# Fitting a helical minibinder to a PC4-like surface

How can a pair of helices cover an oily patch while accommodating the charged and polar groups around it? That is the problem posed by this site on the transcriptional coactivator p15 (PC4) C-terminal domain-containing protein from Siminovitchvirus.

Target sequence: MENNKKVQEYKPELKAEILEDCLSIPISSTQKLRVLMVRDENLGIRISAQKWWRENRDGEWVPGKGFMMTGRQALMMGKALQDVGKRIINVK

Starting binder, 64 residues: MTEEEKKMIEILKEILDKLGETIIKRAKEEGLTDEEFESMMKVFKDFADMMIDMLKDYLKENSQ

A model of the two together, with the target as the first chain:
């Protein structure tokens, strides 16, 4: 998918069923972070975290760089983030 | 890219390095197999790449 006009033919929802839209954080007018709970037909339940972007305020949102985690991986990532976050909050 | 923007990226990288160290420590405590550890580190690398990509795009938007 190297051509901007060809991106609109891509249907990103075809890979997994969205079970829950867990988090949507606007980063800017052209970027947001989405965290989804999805069901992959072959792998089962996953947590998807993905940047979504658009060319401008009138553009369609398309998925960008991201990753998927098992439940165990999400727990480990979350605990690590919490540990680091606690240290940052307590440091001047 | 300005020096301020470069510094913000370096600060994020430092935070991500500390996060990676924490994940490695927890993986040892959890007793992950080598395969599970490699998978977890790939997840972390993809997370870090996404975070840096998002910051760079944010800075590019706000430099104009």
């Amino acid at each position: 998918m190297e051509n901007n006009k060809k991106v609109q033919e891509y249907k990103p929802e075809l890979k997994a069923e969205i079970l829950e839209d867990c988090l949507s954080i606007p980063i800017s007018s052209t970027q947001k972070l989405r965290v989804l709970m999805v069901r992959d037909e072959n792998l089962g339940i996953r947590i998807s975290a993905q940047k979504w972007w658009r060319e401008n305020r009138d553009g369609e949102w398309v998925p960008g760089k991201g990753f998927m985690m098992t439940g165990r991986q999400a727990l480990m990532m979350g605990k690590a983030l919490q540990d680091v976050g606690k240290r940052i909050i307590n440091v001047k | 890219m300005t020096e301020e923007e470069k510094k913000m990226i370096e600060i994020l990288k430092e935070i991500l390095d500390k996060l990676g160290e924490t994940i490695i420590k927890r993986a040892k405590e959890e007793g992950l197999t080598d395969e599970e550890f490699e998978s977890m580190m790939k997840v972390f690398k993809d997370f870090a790449d996404m975070m840096i990509d998002m910051l760079k795009d944010y800075l590019k938007e706000n430099s104009q």

All structures and binding changes described here are computed predictions, not experimental observations.

The binder's first helix lies along a target helix bearing Met77, Ala80 and Val84. Its second crosses target Phe67 and continues over the neighbouring strands toward target Lys51. Each mutant is made from, and compared with, the best design so far, called the working design.

## The target helix and the strand edge

I23K/Y58T is predicted to destabilize the complex severely. Binder Ile23 originally rests against target Met77 and Ala80, while Tyr58, on the second helix, only grazes target Ile27, Ser28 and Gln31. The mutant cannot be placed reliably, so its contacts are unknown. Burying a lysine charge is a plausible cause, though the threonine may contribute.

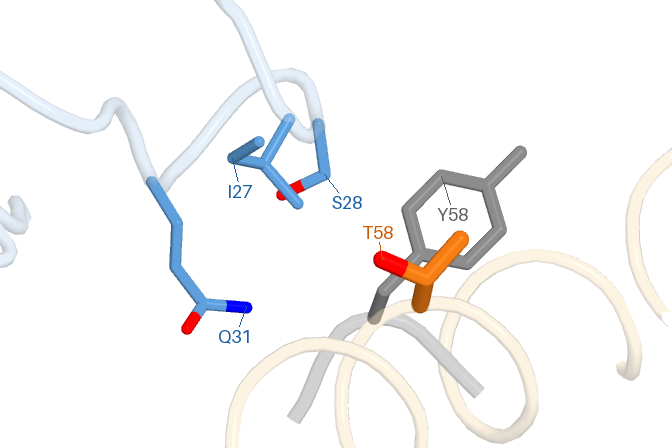
Y58T, with the old side chain in gray, the new one in orange, and target Ile27, Ser28 and Gln31 in blue. Each close-up shows one of several predicted models, with close polar atoms joined by dashes; the discussion ignores those that don't recur across predictions.

M40L/D49W is expected to reduce affinity. On the second helix, Leu40 keeps methionine's contacts with target Gln73 and Met76 but misses Met77. Trp49 leans on target Lys65, which the aspartate hardly reached, and binder Val43 picks up target Met77. These gains may not repay the loss of methionine's long, flexible reach.

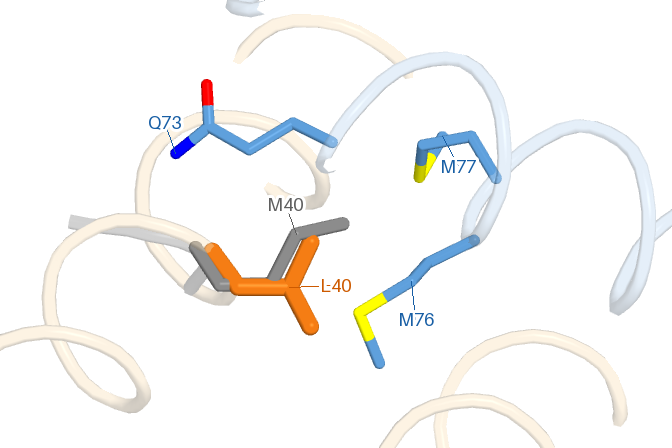
M40L beside target Gln73, Met76 and Met77.

T22S/Y58K is predicted to stabilize the complex, and it becomes the working design. Ser22, on the first helix, sits against target Ala80 as threonine did. Lys58 exchanges tyrosine's glancing contacts for a hydrogen bond to the backbone of target Ile27, a natural use for an amine on a long tether. Elsewhere, binder Arg26 gains target Ala80, binder Phe47 gains target Leu81, and binder Glu30 adds a backbone hydrogen bond with target Arg72. Either replacement could be responsible.

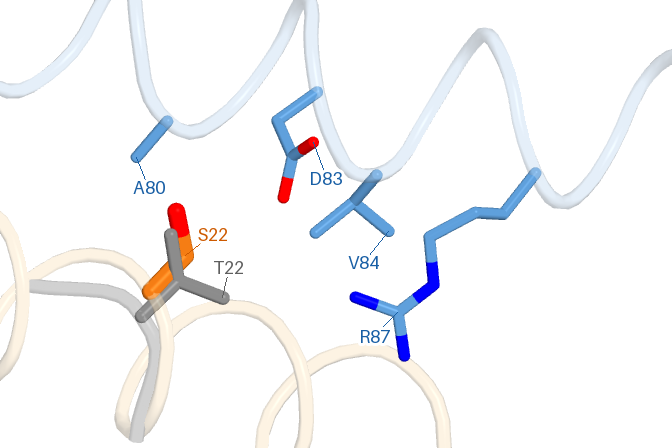
T22S with target Ala80, Asp83, Val84 and Arg87.

## Around target Phe67 and Lys51

E30D/F47S is predicted to be very harmful. Binder Glu30 forms a salt bridge with target Arg72, and binder Phe47 nestles among target Phe67, Met77 and Leu81. No dependable arrangement emerges for the mutant. Removing the ring probably hollows out the hydrophobic centre, while the shorter acid may struggle to reach its partner.

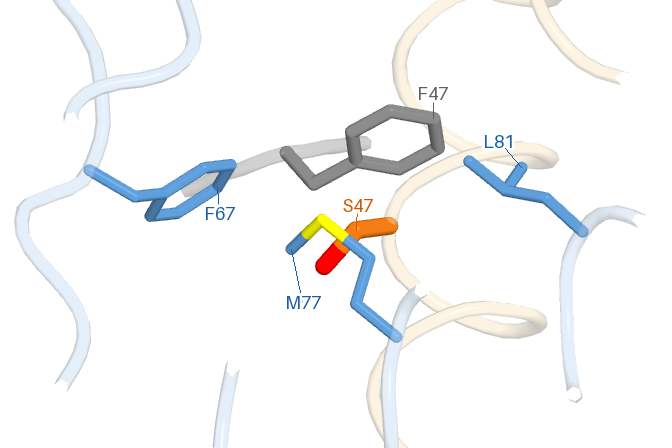
F47S among target Phe67, Met77 and Leu81.

A large drop in affinity is expected for V43S/D53E. In the working design, Val43 touches target Phe67 and Met69, and Asp53 pairs with target Lys51. How the mutant would sit is uncertain. Serine offers little to such nonpolar neighbours, but lengthening the acid could also upset the salt bridge.

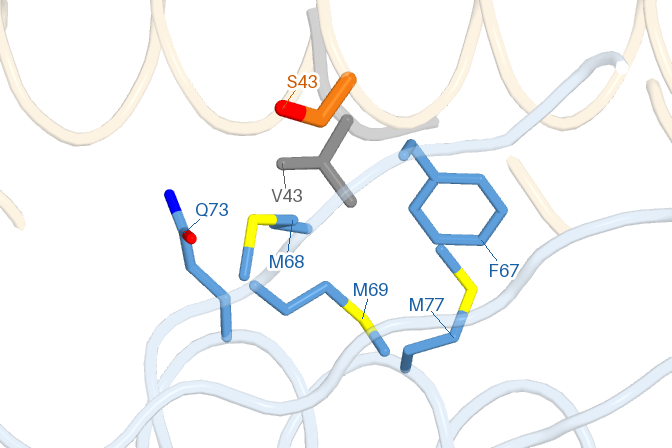
V43S laid onto the earlier design's pose, with target Phe67, Met68, Met69, Gln73 and Met77.

M54L/D57N is predicted to be harmless but no improvement, so it is not kept. Leu54 still contacts target Gln31 and Lys51, without the backbone hydrogen bond that Met54 made with Gln31. Asn57 gives up aspartate's salt bridge to target Lys51 and hydrogen-bonds to Gln31 instead. The gains and losses may roughly cancel.

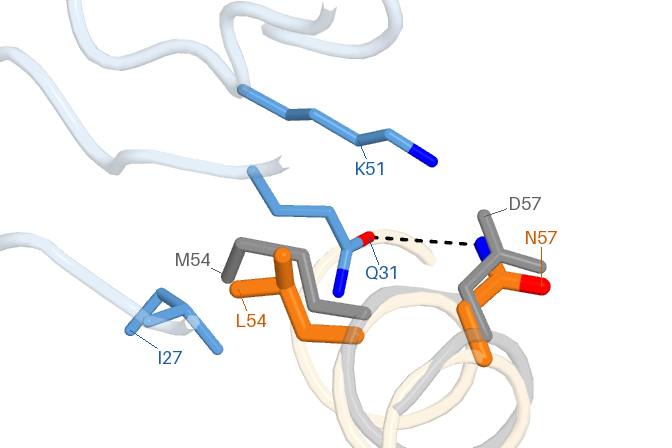
M54L/D57N near target Ile27, Gln31 and Lys51.

S22T/M54L is predicted to destabilize the complex. Thr22 touches target Asp83 as well as Ala80, while Leu54 trades target Gln31 for Ile27. Binder Arg26 loses target Ala80, and binder Asp53 loses target Lys65. Since M54L is tolerated alongside D57N, suspicion falls on threonine's extra methyl group, although neither mutant tests the leucine alone.

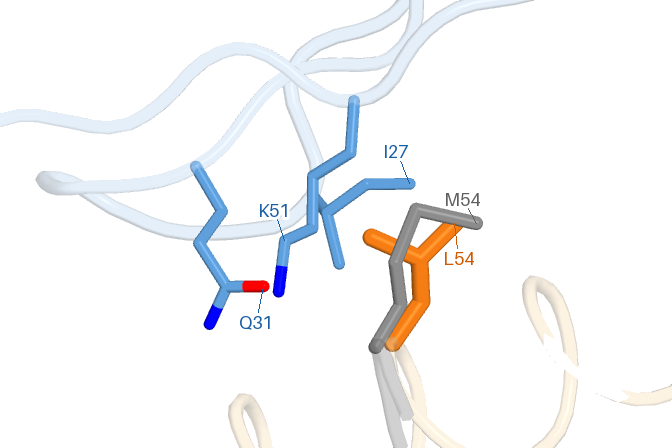
M54L with target Ile27, Gln31 and Lys51.

## The hydrophobic patch and its charged rim

K18L/F44H is expected to enhance affinity, and both replacements are carried forward. On the first helix, Lys18 holds a positive charge near target Arg87, whereas Leu18 lies against target Val84. Binder Leu19 also gains target Met77. Position 44 only brushes that methionine with either side chain. Exchanging repulsion for hydrophobic contact is the likelier explanation, but a role for histidine cannot be excluded.

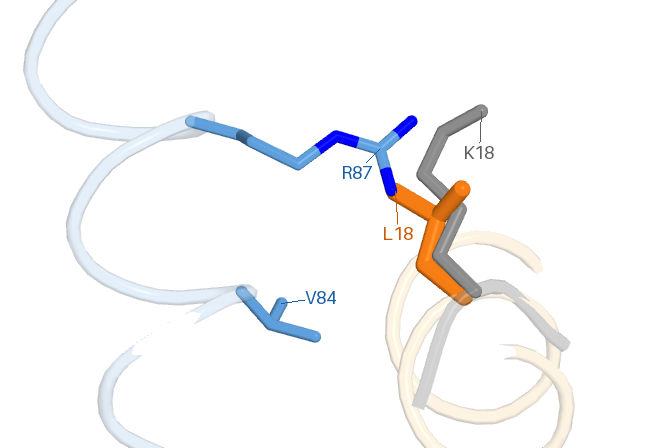
K18L beside target Val84 and Arg87.

V43L/K58M is predicted to be harmful. Leu43 adds target Gln73 to valine's contacts, yet binder Met40 and Phe47 both lose target Met77, suggesting that the extra bulk displaces its neighbours. Met58 has no amine to donate a hydrogen bond to the backbone of target Ile27, and it merely skims the surface.

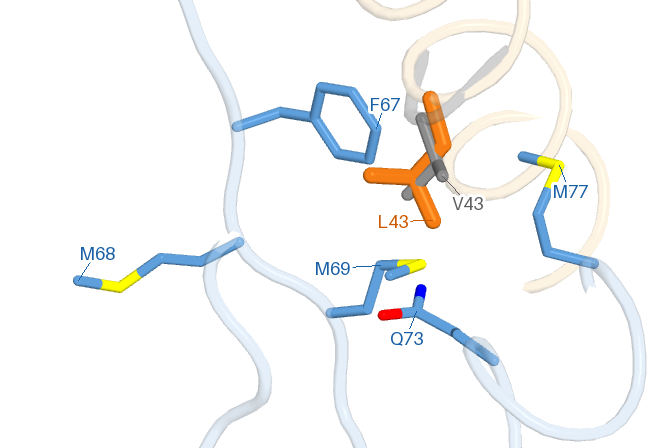
V43L among target Phe67, Met68, Met69, Gln73 and Met77.

For R26I/M54R, the prediction is a strongly destabilized complex. Ile26 retains arginine's packing along the target helix and removes a like charge near target Lys79, but forfeits the salt bridge to target Asp83. Arg54 leaves target Gln31 and Lys51 for Ile27. Around it, binder Asp53 switches from target Lys51 to Lys65, and binder Lys58 and Glu61 lose hydrogen bonds to target Ile27 and Ser28, respectively. A new positive charge near target Lys51 may unsettle this whole polar network.

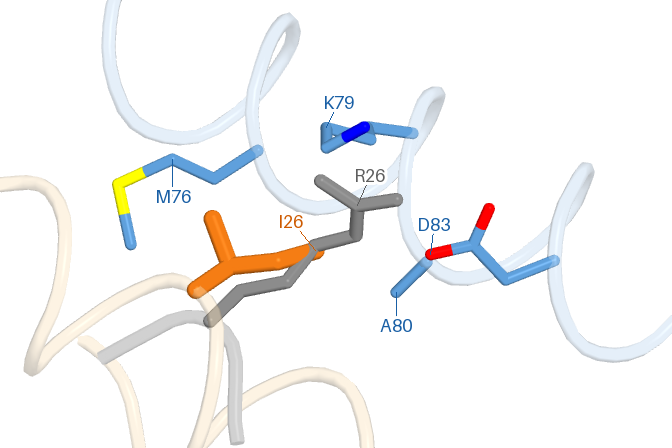
R26I with target Met76, Lys79, Ala80 and Asp83.

D46W/K58E is expected to reduce affinity sharply. Trp46 contacts target Phe67, as the much smaller aspartate already does. Glu58 loses the hydrogen bond to target Ile27, consistent with a carboxylate being unable to donate one. Binder Met54 also parts from target Gln31, and Asp53 again swaps target Lys51 for Lys65. Either replacement might drive this rearrangement.

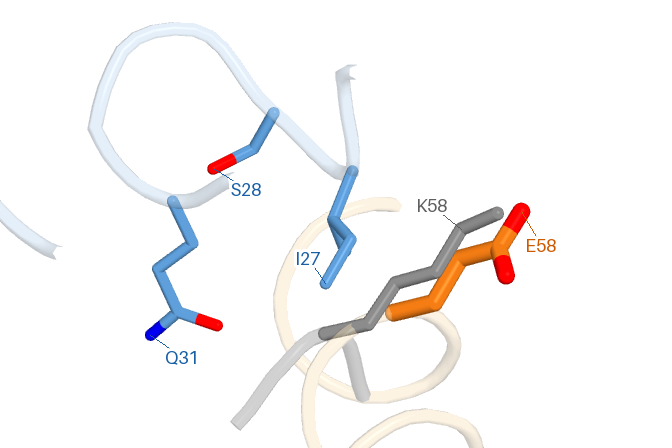
K58E near target Ile27, Ser28 and Gln31.

L19F/M50R is predicted to be highly harmful. Binder Leu19 fits among target Met77, Ala80, Leu81 and Val84, while binder Met50 covers target Leu33, Gln50 and Phe67. With no trustworthy structure for the mutant, the causes are conjecture: phenylalanine may be too bulky, and arginine brings charge into a largely nonpolar spot flanked by lysines.

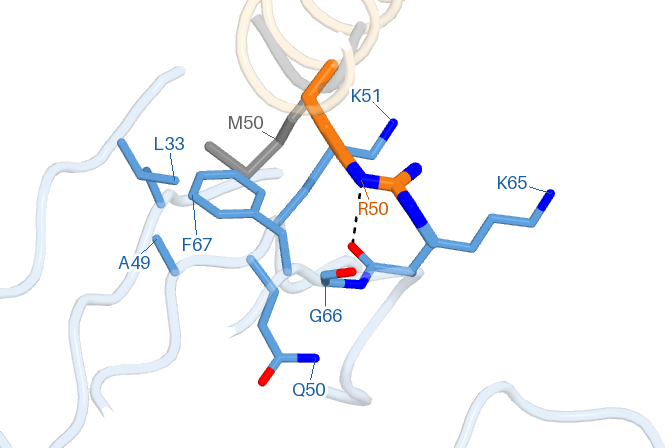
M50R with target Leu33, Gln50, Lys51, Lys65 and Phe67.

R26K/M50L is predicted to be helpful, and the pair joins the working design. Lys26 preserves the packing and the salt bridge to target Asp83, without arginine's close approach to the charge of target Lys79. Leu50 keeps target Phe67 and exchanges Leu33 and Gln50 for Lys65, while binder Met54 spreads onto target Ile27 and Leu33. Some contacts disappear, including binder Val43's with target Phe67. Less repulsion and closer packing on the strands may outweigh those losses.

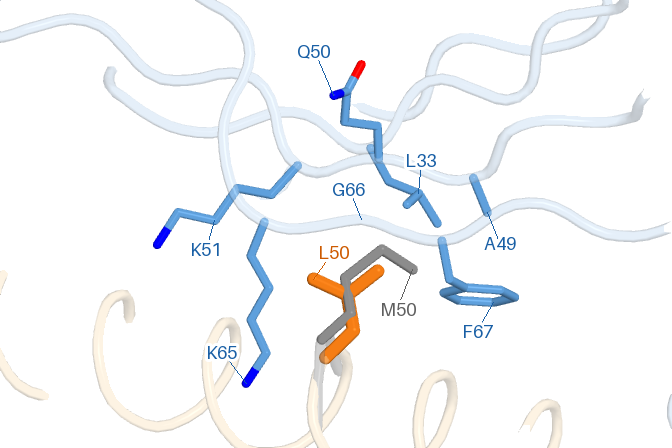
M50L with target Leu33, Gln50, Lys51, Lys65 and Phe67.

## Along the face of the target helix

L18Y/D46V is predicted to destabilize the complex greatly. Beforehand, binder Leu18 meets target Val84 and binder Asp46 meets target Phe67; afterwards, the binder has no convincing placement. Tyrosine may fit poorly, and valine's branching near the backbone disfavours helices, but the contacts cannot settle the cause.

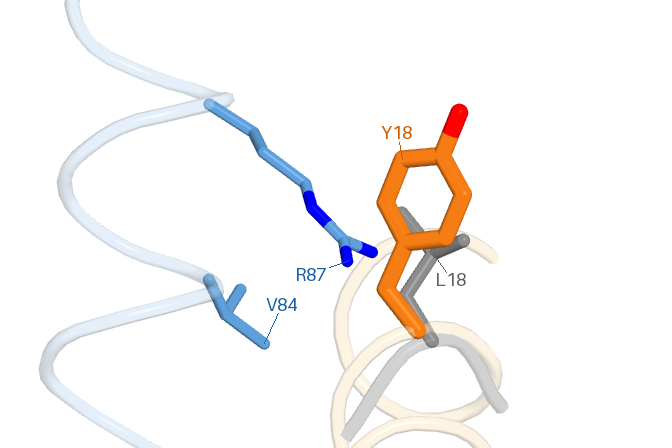
L18Y beside target Val84 and Arg87.

Much lower affinity is expected from S22N/V43T. Asn22 reaches target Val84 in addition to Ala80, and Thr43 keeps target Met69 while trading Gln73 for Phe67. Meanwhile, binder Leu19 and Lys26 lose target Met77 and Met76, respectively. A larger residue at 22 may shift the first helix, and threonine puts a hydroxyl among hydrophobic groups.

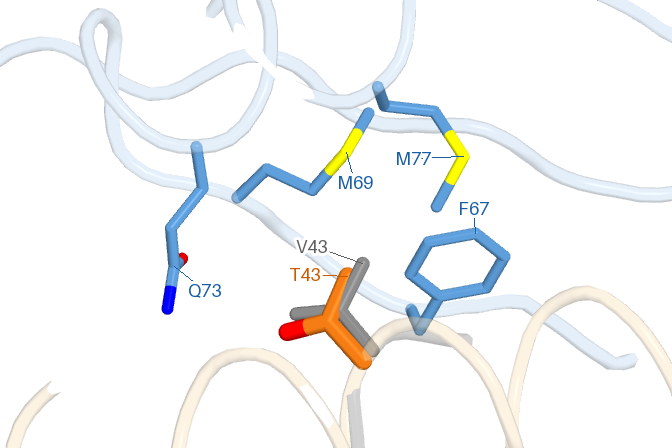
V43T among target Phe67, Met69, Gln73 and Met77.

I23V/M40K is predicted to do substantial harm. Binder Ile23 and Met40 both contact target Met77, with Met40 also spanning target Gln73 and Met76. The mutant's position is unresolved. Shortening one hydrophobic side chain and charging the other plausibly leaves the target's methionines poorly covered.

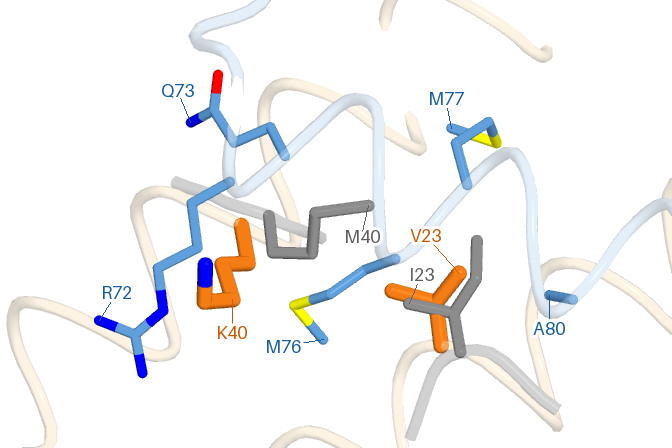
I23V/M40K with target Arg72, Gln73, Met76, Met77 and Ala80.

I15M/K58N is expected to reduce affinity. Met15 touches target Ile88 just as isoleucine does. Asn58 makes only faint contact and loses the hydrogen bond to target Ile27, and binder Phe47 slips off target Leu81. Asparagine can donate hydrogen bonds, but it may be too short to do so here.

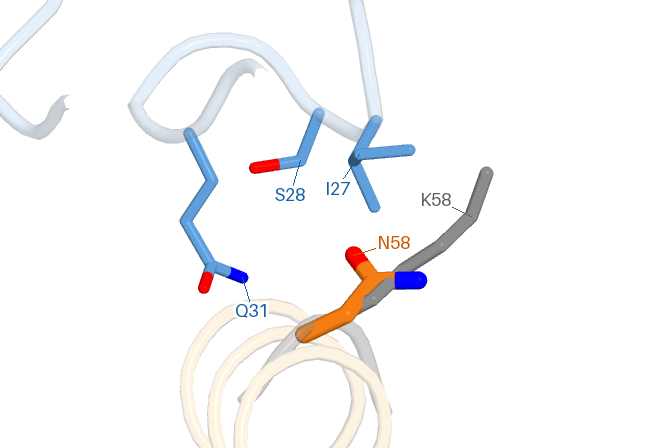
K58N near target Ile27, Ser28 and Gln31.

## The interface as a whole

The best design carries K18L/T22S/R26K/F44H/M50L/Y58K and is predicted to form a far more stable complex than the starting binder.

Its sequence: MTEEEKKMIEILKEILDLLGESIIKKAKEEGLTDEEFESMMKVHKDFADLMIDMLKDKLKENSQ

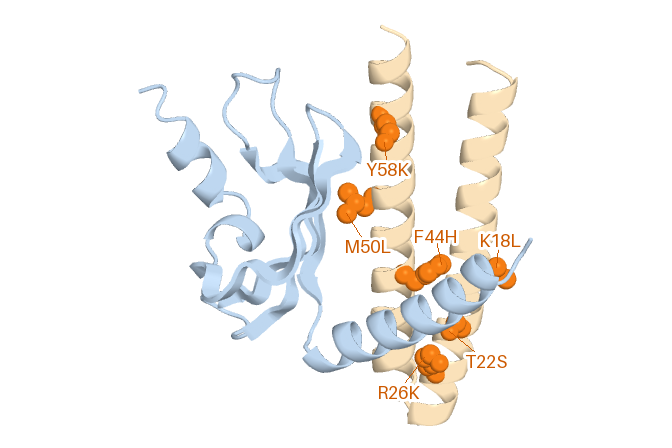
The final complex, with the target in pale blue, the binder in pale orange, and side chains that differ from the start as orange spheres.

Because replacements come in pairs, preferences at single positions remain inferences. The predictions favor a hydrophobic centre in which binder Leu19, Ile23, Met40, Val43, Phe47 and Leu50 cover the target's helix and Phe67. Leu18 extends this surface onto target Val84, and Met54 extends it onto the strands. At binder position 22, facing target Ala80, small serine is preferred.

Around the rim, they favor matched polar partners: binder Lys26 for target Asp83, binder Glu30 and Glu36 for target Arg72, and binder Asp53 and Asp57 for target Lys51, although Asn57 appears tolerable. Binder position 58 suits a long hydrogen-bond donor, lysine, that can reach the backbone of target Ile27.

The predictions argue against charged or small polar residues in the centre, extra bulk at binder positions 19, 22 and 43, and positive charges crowded against target Arg87 or Lys51.